Substitutions in a nanobody modelled against a phage head-tail connector protein

The target was the phage gp6-like head-tail connector protein from Fructilactobacillus fructivorans, possibly represented by a single domain. Its site was largely helical, combining hydrophobic patches with small polar and acidic side chains. Every structure and binding outcome described here was computed, and none was measured.

Target sequence: MPELNDFKDTIKVLGNDEDSLLQGYLNVAEANVQNAVGSNVPGFFERDEIRDAYNICVYSLAGAFYTYRIALSDTPTYDVSFTYKSLIGFMRSKYDVLESEQNEDDDNG

Starting nanobody sequence: QVQLQESGGGLVQAGGSLRLSCAASGNTSGIFVMGWYRQAPGKEREFVAAIAGNGLTFYADSVKGRFTISRDNAKNTVYLQMNSLKPEDTAVYYCASLTNDYWGQGTQVTVSS

This is the structural model for those sequences.
């Protein structure tokens, strides 16, 4: 899962002076990715086949926020890259299948 | 701004290997996640592999176990080692930044049967 120290290693930040801001970028980036994929499949982003793509998306988006020093209130208007969107598409395809299976099991219960 | 330049493409027989390079120049301080995409004739551009600055990698299912992405921070260069090549791997390969909308111009890889 995304962690502050792993993010700092990604963006090559050595000090602790910005930890609160950087954690804020991570939190917003995680929310962005999860909203783009879905939140109705428990543990989806911890699955081995998803986790690395998820972490890459989060670090990429949070890194963009850091590069432009975007205020946290302005992050909803940031235009994401095509390459980020392609990884979102991968996760959505897996997510939609699992969500459908979950709903069918509940119905047949 | 940033310029990405791919190299290392060419013609190779099936089962062979190639190593692609993507050299980044300009203000690279904002490039944290790099990746490779490819586009075969008549097909959409598809994801191949990505690498983050902390070393984390991710691969498309179609290339896992055959391709390895790596990074040389001293040279601002990302590599794609392609082993066990198949005719289906024939495409123009593009280097890209996931953090920004920077793309290289592409390098042709052709795998003959």
């Amino acid at each position: 899962m995304p962690e502050l120290n792993d993010f700092k290693d990604t963006i090559k930040v050595l000090g602790n002076d910005e930890d609160s801001l950087l954690q804020g970028y991570l939190n917003v980036a995680e929310a962005n990715v999860q909203n783009a994929v879905g939140s109705n499949v428990p543990g989806f982003f911890e699955r081995d086949e998803i986790r690395d793509a998820y972490n890459i998306c989060v670090y990429s988006l949070a890194g963009a926020f850091y590069t432009y020093r975007i205020a946290l209130s302005d992050t909803p208007t940031y235009d994401v890259s095509f390459t980020y969107k392609s990884l979102i598409g991968f996760m959505r395809s897996k997510y939609d299948v699992l969500e459908s299976e979950q709903n069918e099991d509940d119905d047949n219960g | 701004q940033v310029q990405l330049q791919e190299s290392g493409g060419g013609l190779v027989q099936a089962g062979g290997s190639l190593r692609l390079s993507c050299a980044a120049s300009g203000n690279t301080s904002g490039i944290f996640v790099m990746g490779w995409y490819r586009q075969a004739p008549g097909k959409e551009r598809e994801f191949v592999a990505a690498i983050a600055g902390n070393g984390l990698t991710f691969y498309a299912d179609s290339v896992k176990g055959r391709f390895t992405i790596s990074r040389d921070n001293a040279k601002n260069t990302v590599y794609l080692q392609m082993n066990s090549l198949k005719p289906e791997d024939t495409a123009v390969y593009y280097c890209a930044s996931l953090t920004n909308d920077y793309w290289g111009q592409g390098t042709q890889v052709t795998v003959s049967s």

Residues were numbered sequentially along each chain, without an antibody numbering scheme. Initially, the binder's CDR1 and CDR2 lay against target residues 9–11 and 52–63, while CDR3 and the framework met the region around target F82 and T83. Each mutant was compared with its parent sequence, the best design up to that point.

The first mutant combined F32M in CDR1 with T99Q in CDR3, and the prediction was a large loss in affinity. Binder F32 had rested against target I11 and G63, while T99 touched target A64 and hydrogen-bonded through its backbone to target Y78. Both replacements were flexible and may have fitted less snugly, but the mutant could not be placed reliably and was discarded.

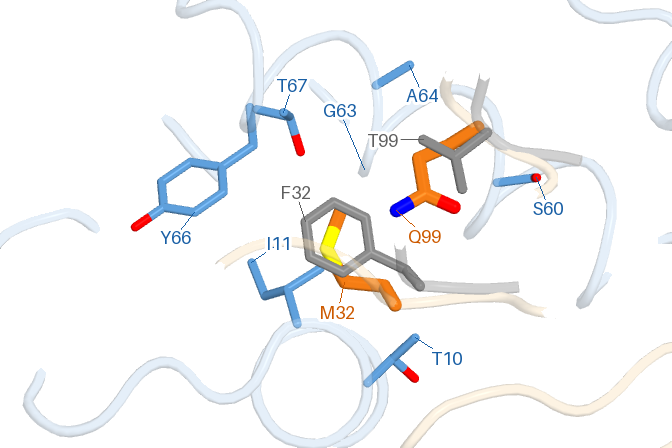
F32M and T99Q near target I11, G63 and A64, with old side chains in gray, new ones in orange and target residues in blue. Only one of the repeated predictions is pictured each time, with dashes for its possible hydrogen bonds; the text counts only contacts that most of the models share.

With V33I in CDR1 and N54S in CDR2, predicted affinity decreased. Binder V33 had contacted target S60, and N54 had lain against target D9 and T10, hydrogen-bonding to the latter. The shorter serine might have missed that bond, although no dependable model emerged to show this. The parent sequence was kept.

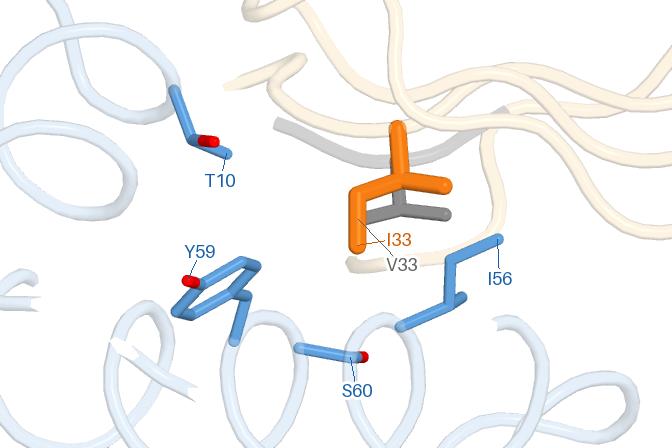
V33I beside target T10, I56, Y59 and S60.

The modelled interaction suffered with T57K in CDR2 and A96N in CDR3. Binder T57 had only grazed target D52 and I56, as A96 had target T83. Such marginal contacts did not explain the loss, and the mutant's orientation was uncertain. Neither substitution was retained.

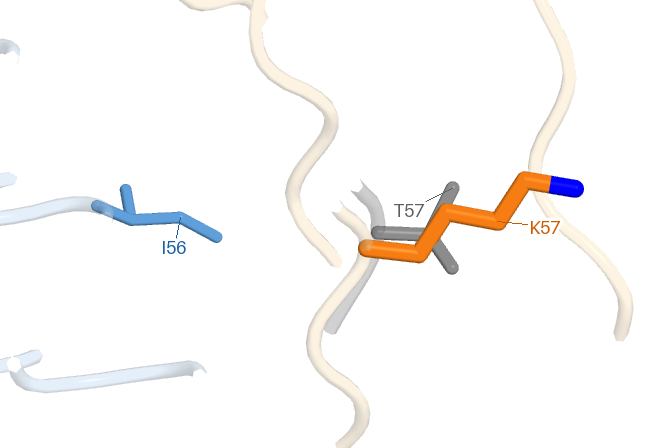
T57K near target I56.

The binder bearing V33I and the CDR2 substitution Y59R was predicted to engage the target more tightly than the parent sequence did. Where valine had reached only target S60, isoleucine also met target I56 and Y59, suggesting that its extra carbon filled hydrophobic space. Binder position 59 made no stable contact before or after, and framework Y37 lost its hydrogen bond to target S86. Although the contacts pointed to V33I, the two effects were not separated. This mutant became the parent sequence.

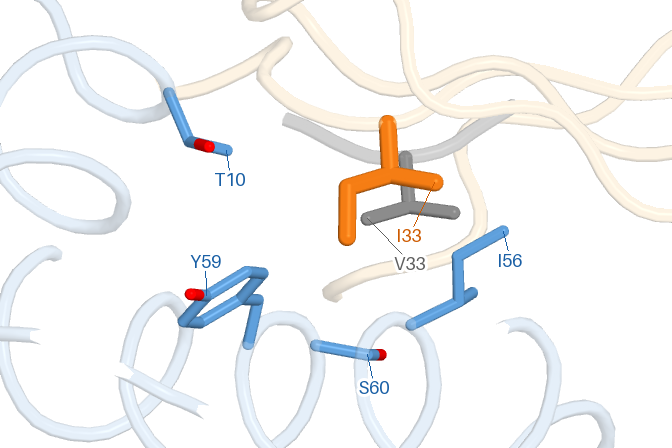
V33I among target T10, I56, Y59 and S60.

For I33Q together with L98G and D101E in CDR3, the forecast was a steep fall in affinity, and no reliable complex was obtained. Glutamine put a polar amide into the pocket that binder I33 had filled, and glycine removed the side chain resting on target T83. Glutamate lengthened an acid that had touched target S81 and bonded to the backbone of target F82. Any of these could have been responsible, and all were dropped.

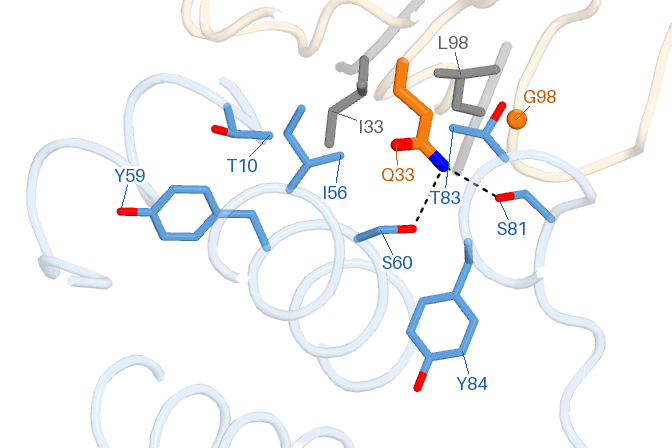
I33Q and L98G with target I56, Y59, S60 and T83.

Computed affinity decreased sharply with F32Y and the CDR2 substitution G53R. Binder F32 had nestled among target T10, I11, G63 and Y66, where an added hydroxyl might have lacked room. G53 had only brushed target T10, and arginine brought bulk and positive charge near target K12. With the binding mode unresolved, both explanations remained conjecture, and the parent sequence stood.

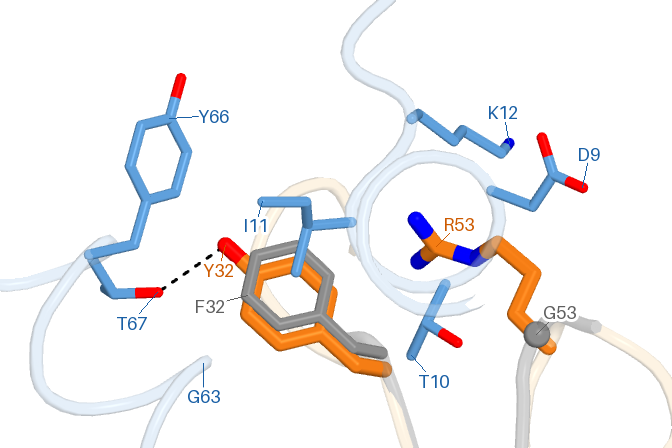
F32Y and G53R with target T10, I11, K12, G63 and Y66.

The predicted interaction suffered greatly when F32Y was paired with F58N in CDR2. Binder F58 had covered target D52, A53, L87 and F90, a mostly nonpolar patch that a short amide would probably cover poorly. This mutant also lacked a credible placement and was rejected. F32Y had now appeared in two heavy losses, though never alone.

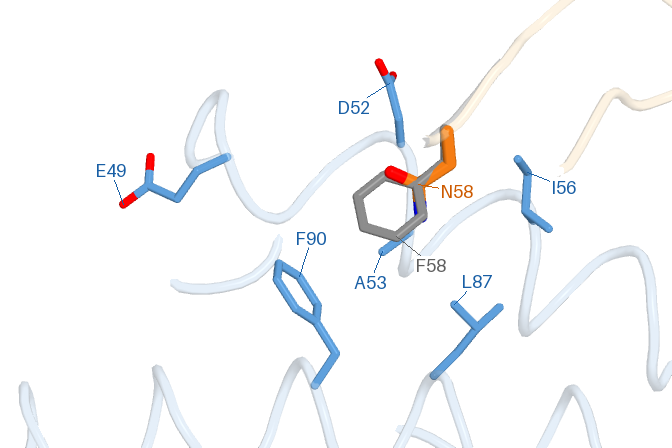
F58N, overlaid on the earlier design's pose, near target D52, A53, L87 and F90.

Carrying A50W and N54K in CDR2, the binder was expected to engage the target less tightly than the parent sequence did. Tryptophan kept alanine's contact with target I56 and reached target L87, while lysine traded the hydrogen bond to target T10 for contact with target D9. Elsewhere, binder F47 lost target L87, F32 lost target G63, and Y37 shifted its hydrogen bond from target T83 to S86. The large indole may have displaced its neighbours. The pair was set aside.

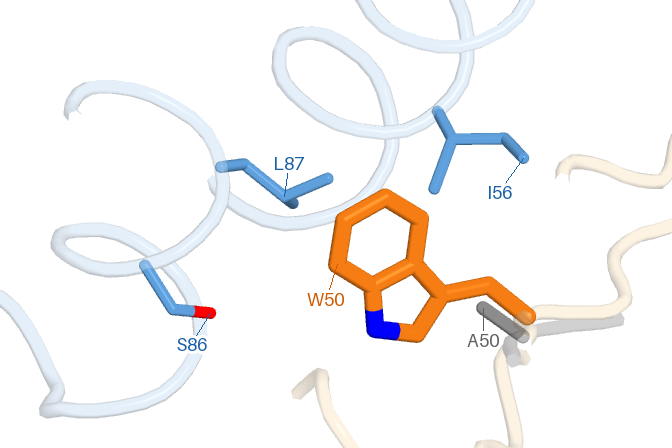
A50W beside target I56, S86 and L87.

G30W in CDR1 with D101V pointed to a major loss in predicted affinity. Binder G30 had only skimmed target T67, so tryptophan added bulk at the rim, while valine could not reproduce the side-chain hydrogen bond from D101 to the backbone of target F82. No trustworthy structure distinguished these effects, and neither substitution was kept.

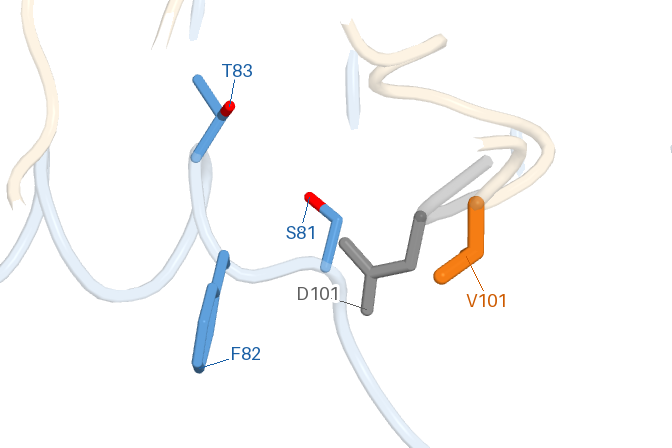
D101V near target S81, F82 and T83.

The predicted affinity of the F58Q and D101E mutant decreased markedly, and its position on the target was indeterminate. A second amide at binder position 58 again suggested that the patch around target F90 disfavoured polar groups. However, D101E had also featured in an earlier loss and may have overshot the backbone of target F82. The parent sequence was unchanged.

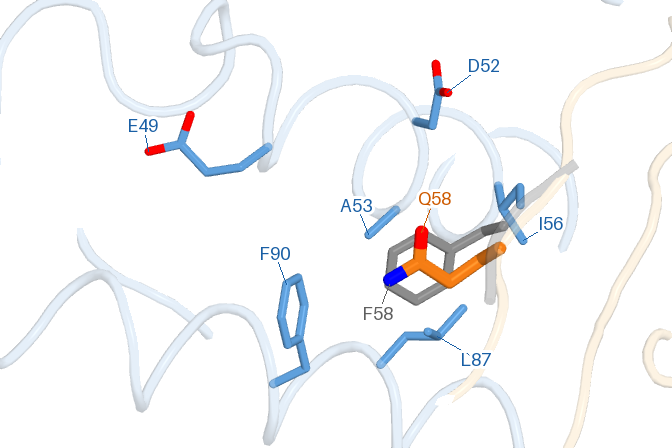
F58Q facing target D52, A53, L87 and F90.

The computed interaction suffered severely with N54D and L98I. Aspartate replaced the binder's hydrogen-bonding partner for target T10 with a negative charge near target D6 and D9, plausibly causing repulsion. Isoleucine branches closer to the main chain than leucine and might have disturbed the bond from the L98 backbone to target S60. No convincing complex supported either inference, and the mutant was abandoned.

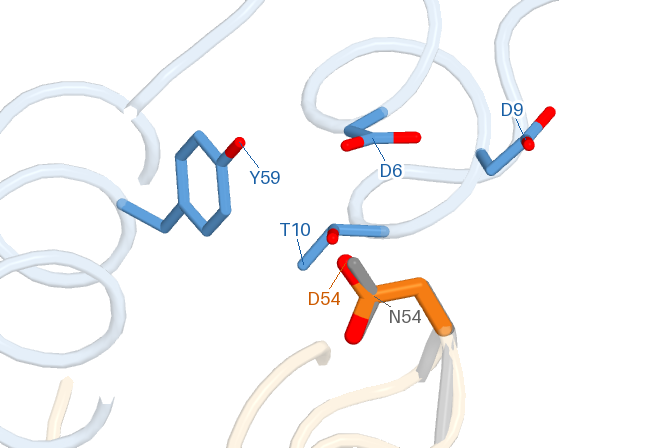
N54D, overlaid on the earlier design's pose, near target D6, D9 and T10.

The binder with G53N and F58L was predicted to engage the target far more tightly than the parent sequence did. Unlike glycine, asparagine hydrogen-bonded to the backbone of target T10 and lay against T10 and K12. Leucine gave up target L87 but retained D52, A53 and F90, suggesting that binder position 58 needed hydrophobicity more than an aromatic ring. Binder Y37 moved its hydrogen bond from target T83 to S86, and the L98 backbone bonded to target T83. Credit belonged to the pair, which entered the parent sequence.

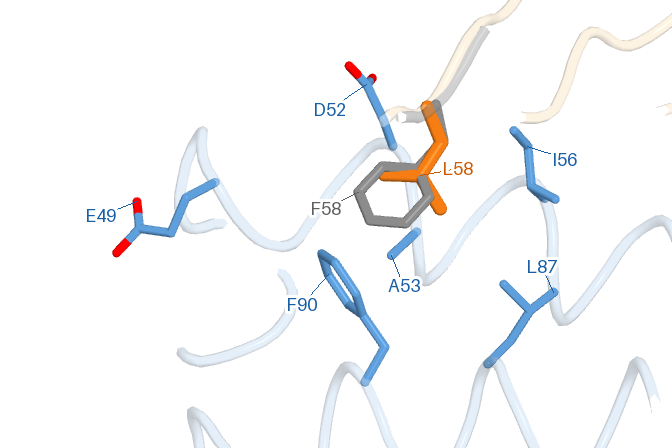
F58L against target D52, A53, L87 and F90.

The prediction for F32S, L98N and the CDR3 substitution N100M was a large drop in affinity. Serine bonded to the backbone of target Y59 but relinquished target I11 and G63. Asparagine bonded to the backbone of target S60 but left target T83 and L87. Methionine lost the faint contact that N100 had made with target Y68. The new hydrogen bonds apparently could not replace the buried hydrophobic surface, and the parent sequence was retained.

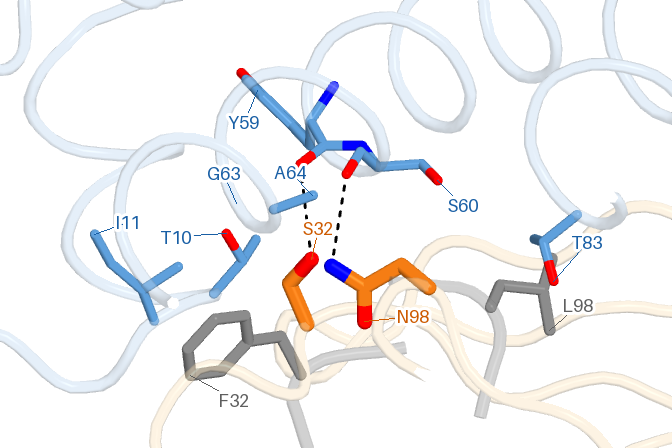
L98N and F32S with target I11, Y59, S60, G63 and T83.

With I31V in CDR1, N54S and N100T, modelled affinity increased. Binder position 31 stayed without a stable contact, and serine gave up the hydrogen bond to target T10. Threonine, however, settled against target Y68 and bonded to it through its own backbone, offering the likeliest explanation. Binder R45 gained target F82, while L98 lost its bond to target S60 and D101 its bonds to target S81 and F82. All three substitutions joined the parent sequence. V33I and N54S, unfavourable together in the second mutant, were thus accommodated in this background.

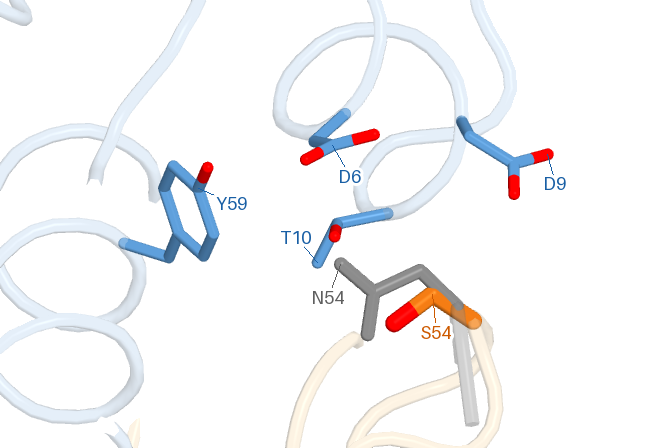
N54S near target D6, D9, T10 and Y59.

The predicted interaction was essentially unaffected by S54T and L56V in CDR2. Threonine made closer contact with target D9 and T10 than serine had, whereas valine kept target D52 and I56 but fell short of N55 and Y59. A few neighbouring contacts also lapsed. Gains and losses may have cancelled, and the parent sequence remained in place.

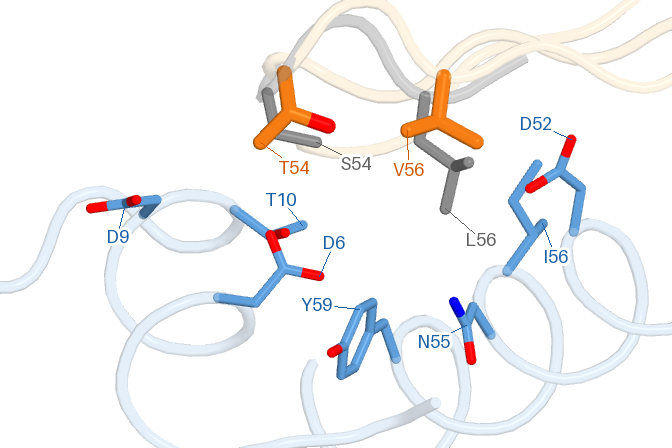
L56V and S54T with target D9, T10, D52, N55, I56 and Y59.

The binder bearing N53V and R59W was predicted to engage the target less tightly than the parent sequence did. Valine still touched target K12 but had no amide to bond with the backbone of target T10, and binder F32 lost target G63. Tryptophan, like arginine, only grazed target F90. The missing hydrogen bond was the more plausible cause, and the pair was not adopted.

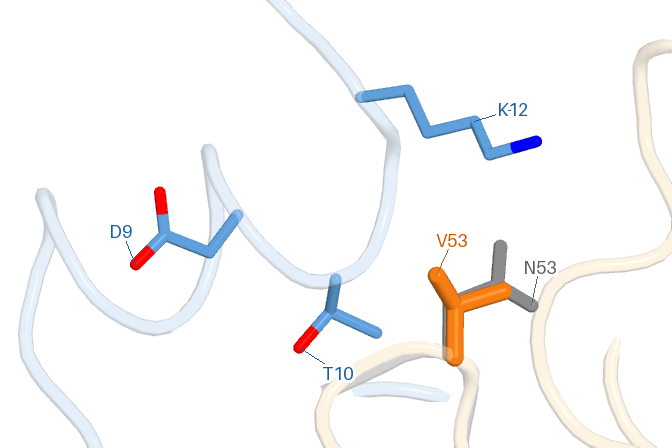
N53V beside target D9, T10 and K12.

The best design overall was the fourteenth mutant, which differed from the start by I31V, V33I, G53N, N54S, F58L, Y59R and N100T. It was predicted to bind far better than the starting nanobody, with a confidently modelled interface.

Final nanobody sequence: QVQLQESGGGLVQAGGSLRLSCAASGNTSGVFIMGWYRQAPGKEREFVAAIANSGLTLRADSVKGRFTISRDNAKNTVYLQMNSLKPEDTAVYYCASLTTDYWGQGTQVTVSS

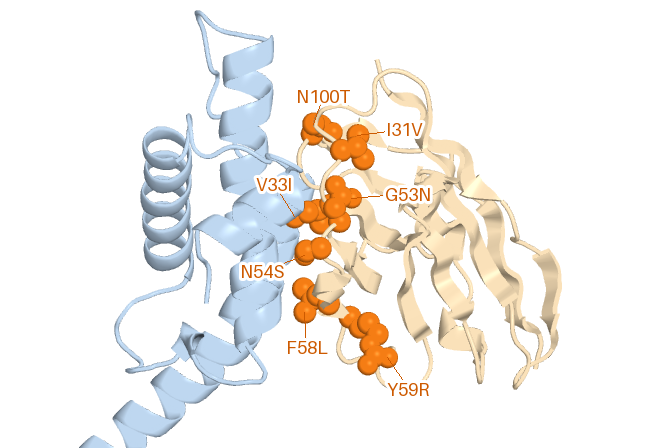
The final complex, with the target in pale blue, the binder in pale orange and side chains that differ from the start as orange spheres.

Taken together, the predictions favoured hydrophobic side chains at the core of this interface: binder F32 against target I11, G63 and Y66, I33 against target Y59 and S60, L58 over target A53 and F90, and L98 on target T83 and L87. Around these, they favoured compact polar residues, with binder N53 bonding to the backbone of target T10, a small neutral residue at 54, T100 against target Y68 and D101 beside target S81 and T83. The unaltered framework also contributed, with binder Y37, R45 and W103 around target F82, F47 on target L87, and D61 in a salt bridge with target K94. The predictions disfavoured polar replacements at binder positions 32, 33, 58 and 98, charge at 54, replacement of D101, and bulky residues at 30, 50 and 53. Because substitutions were always made in combination, each of these preferences remained an inference.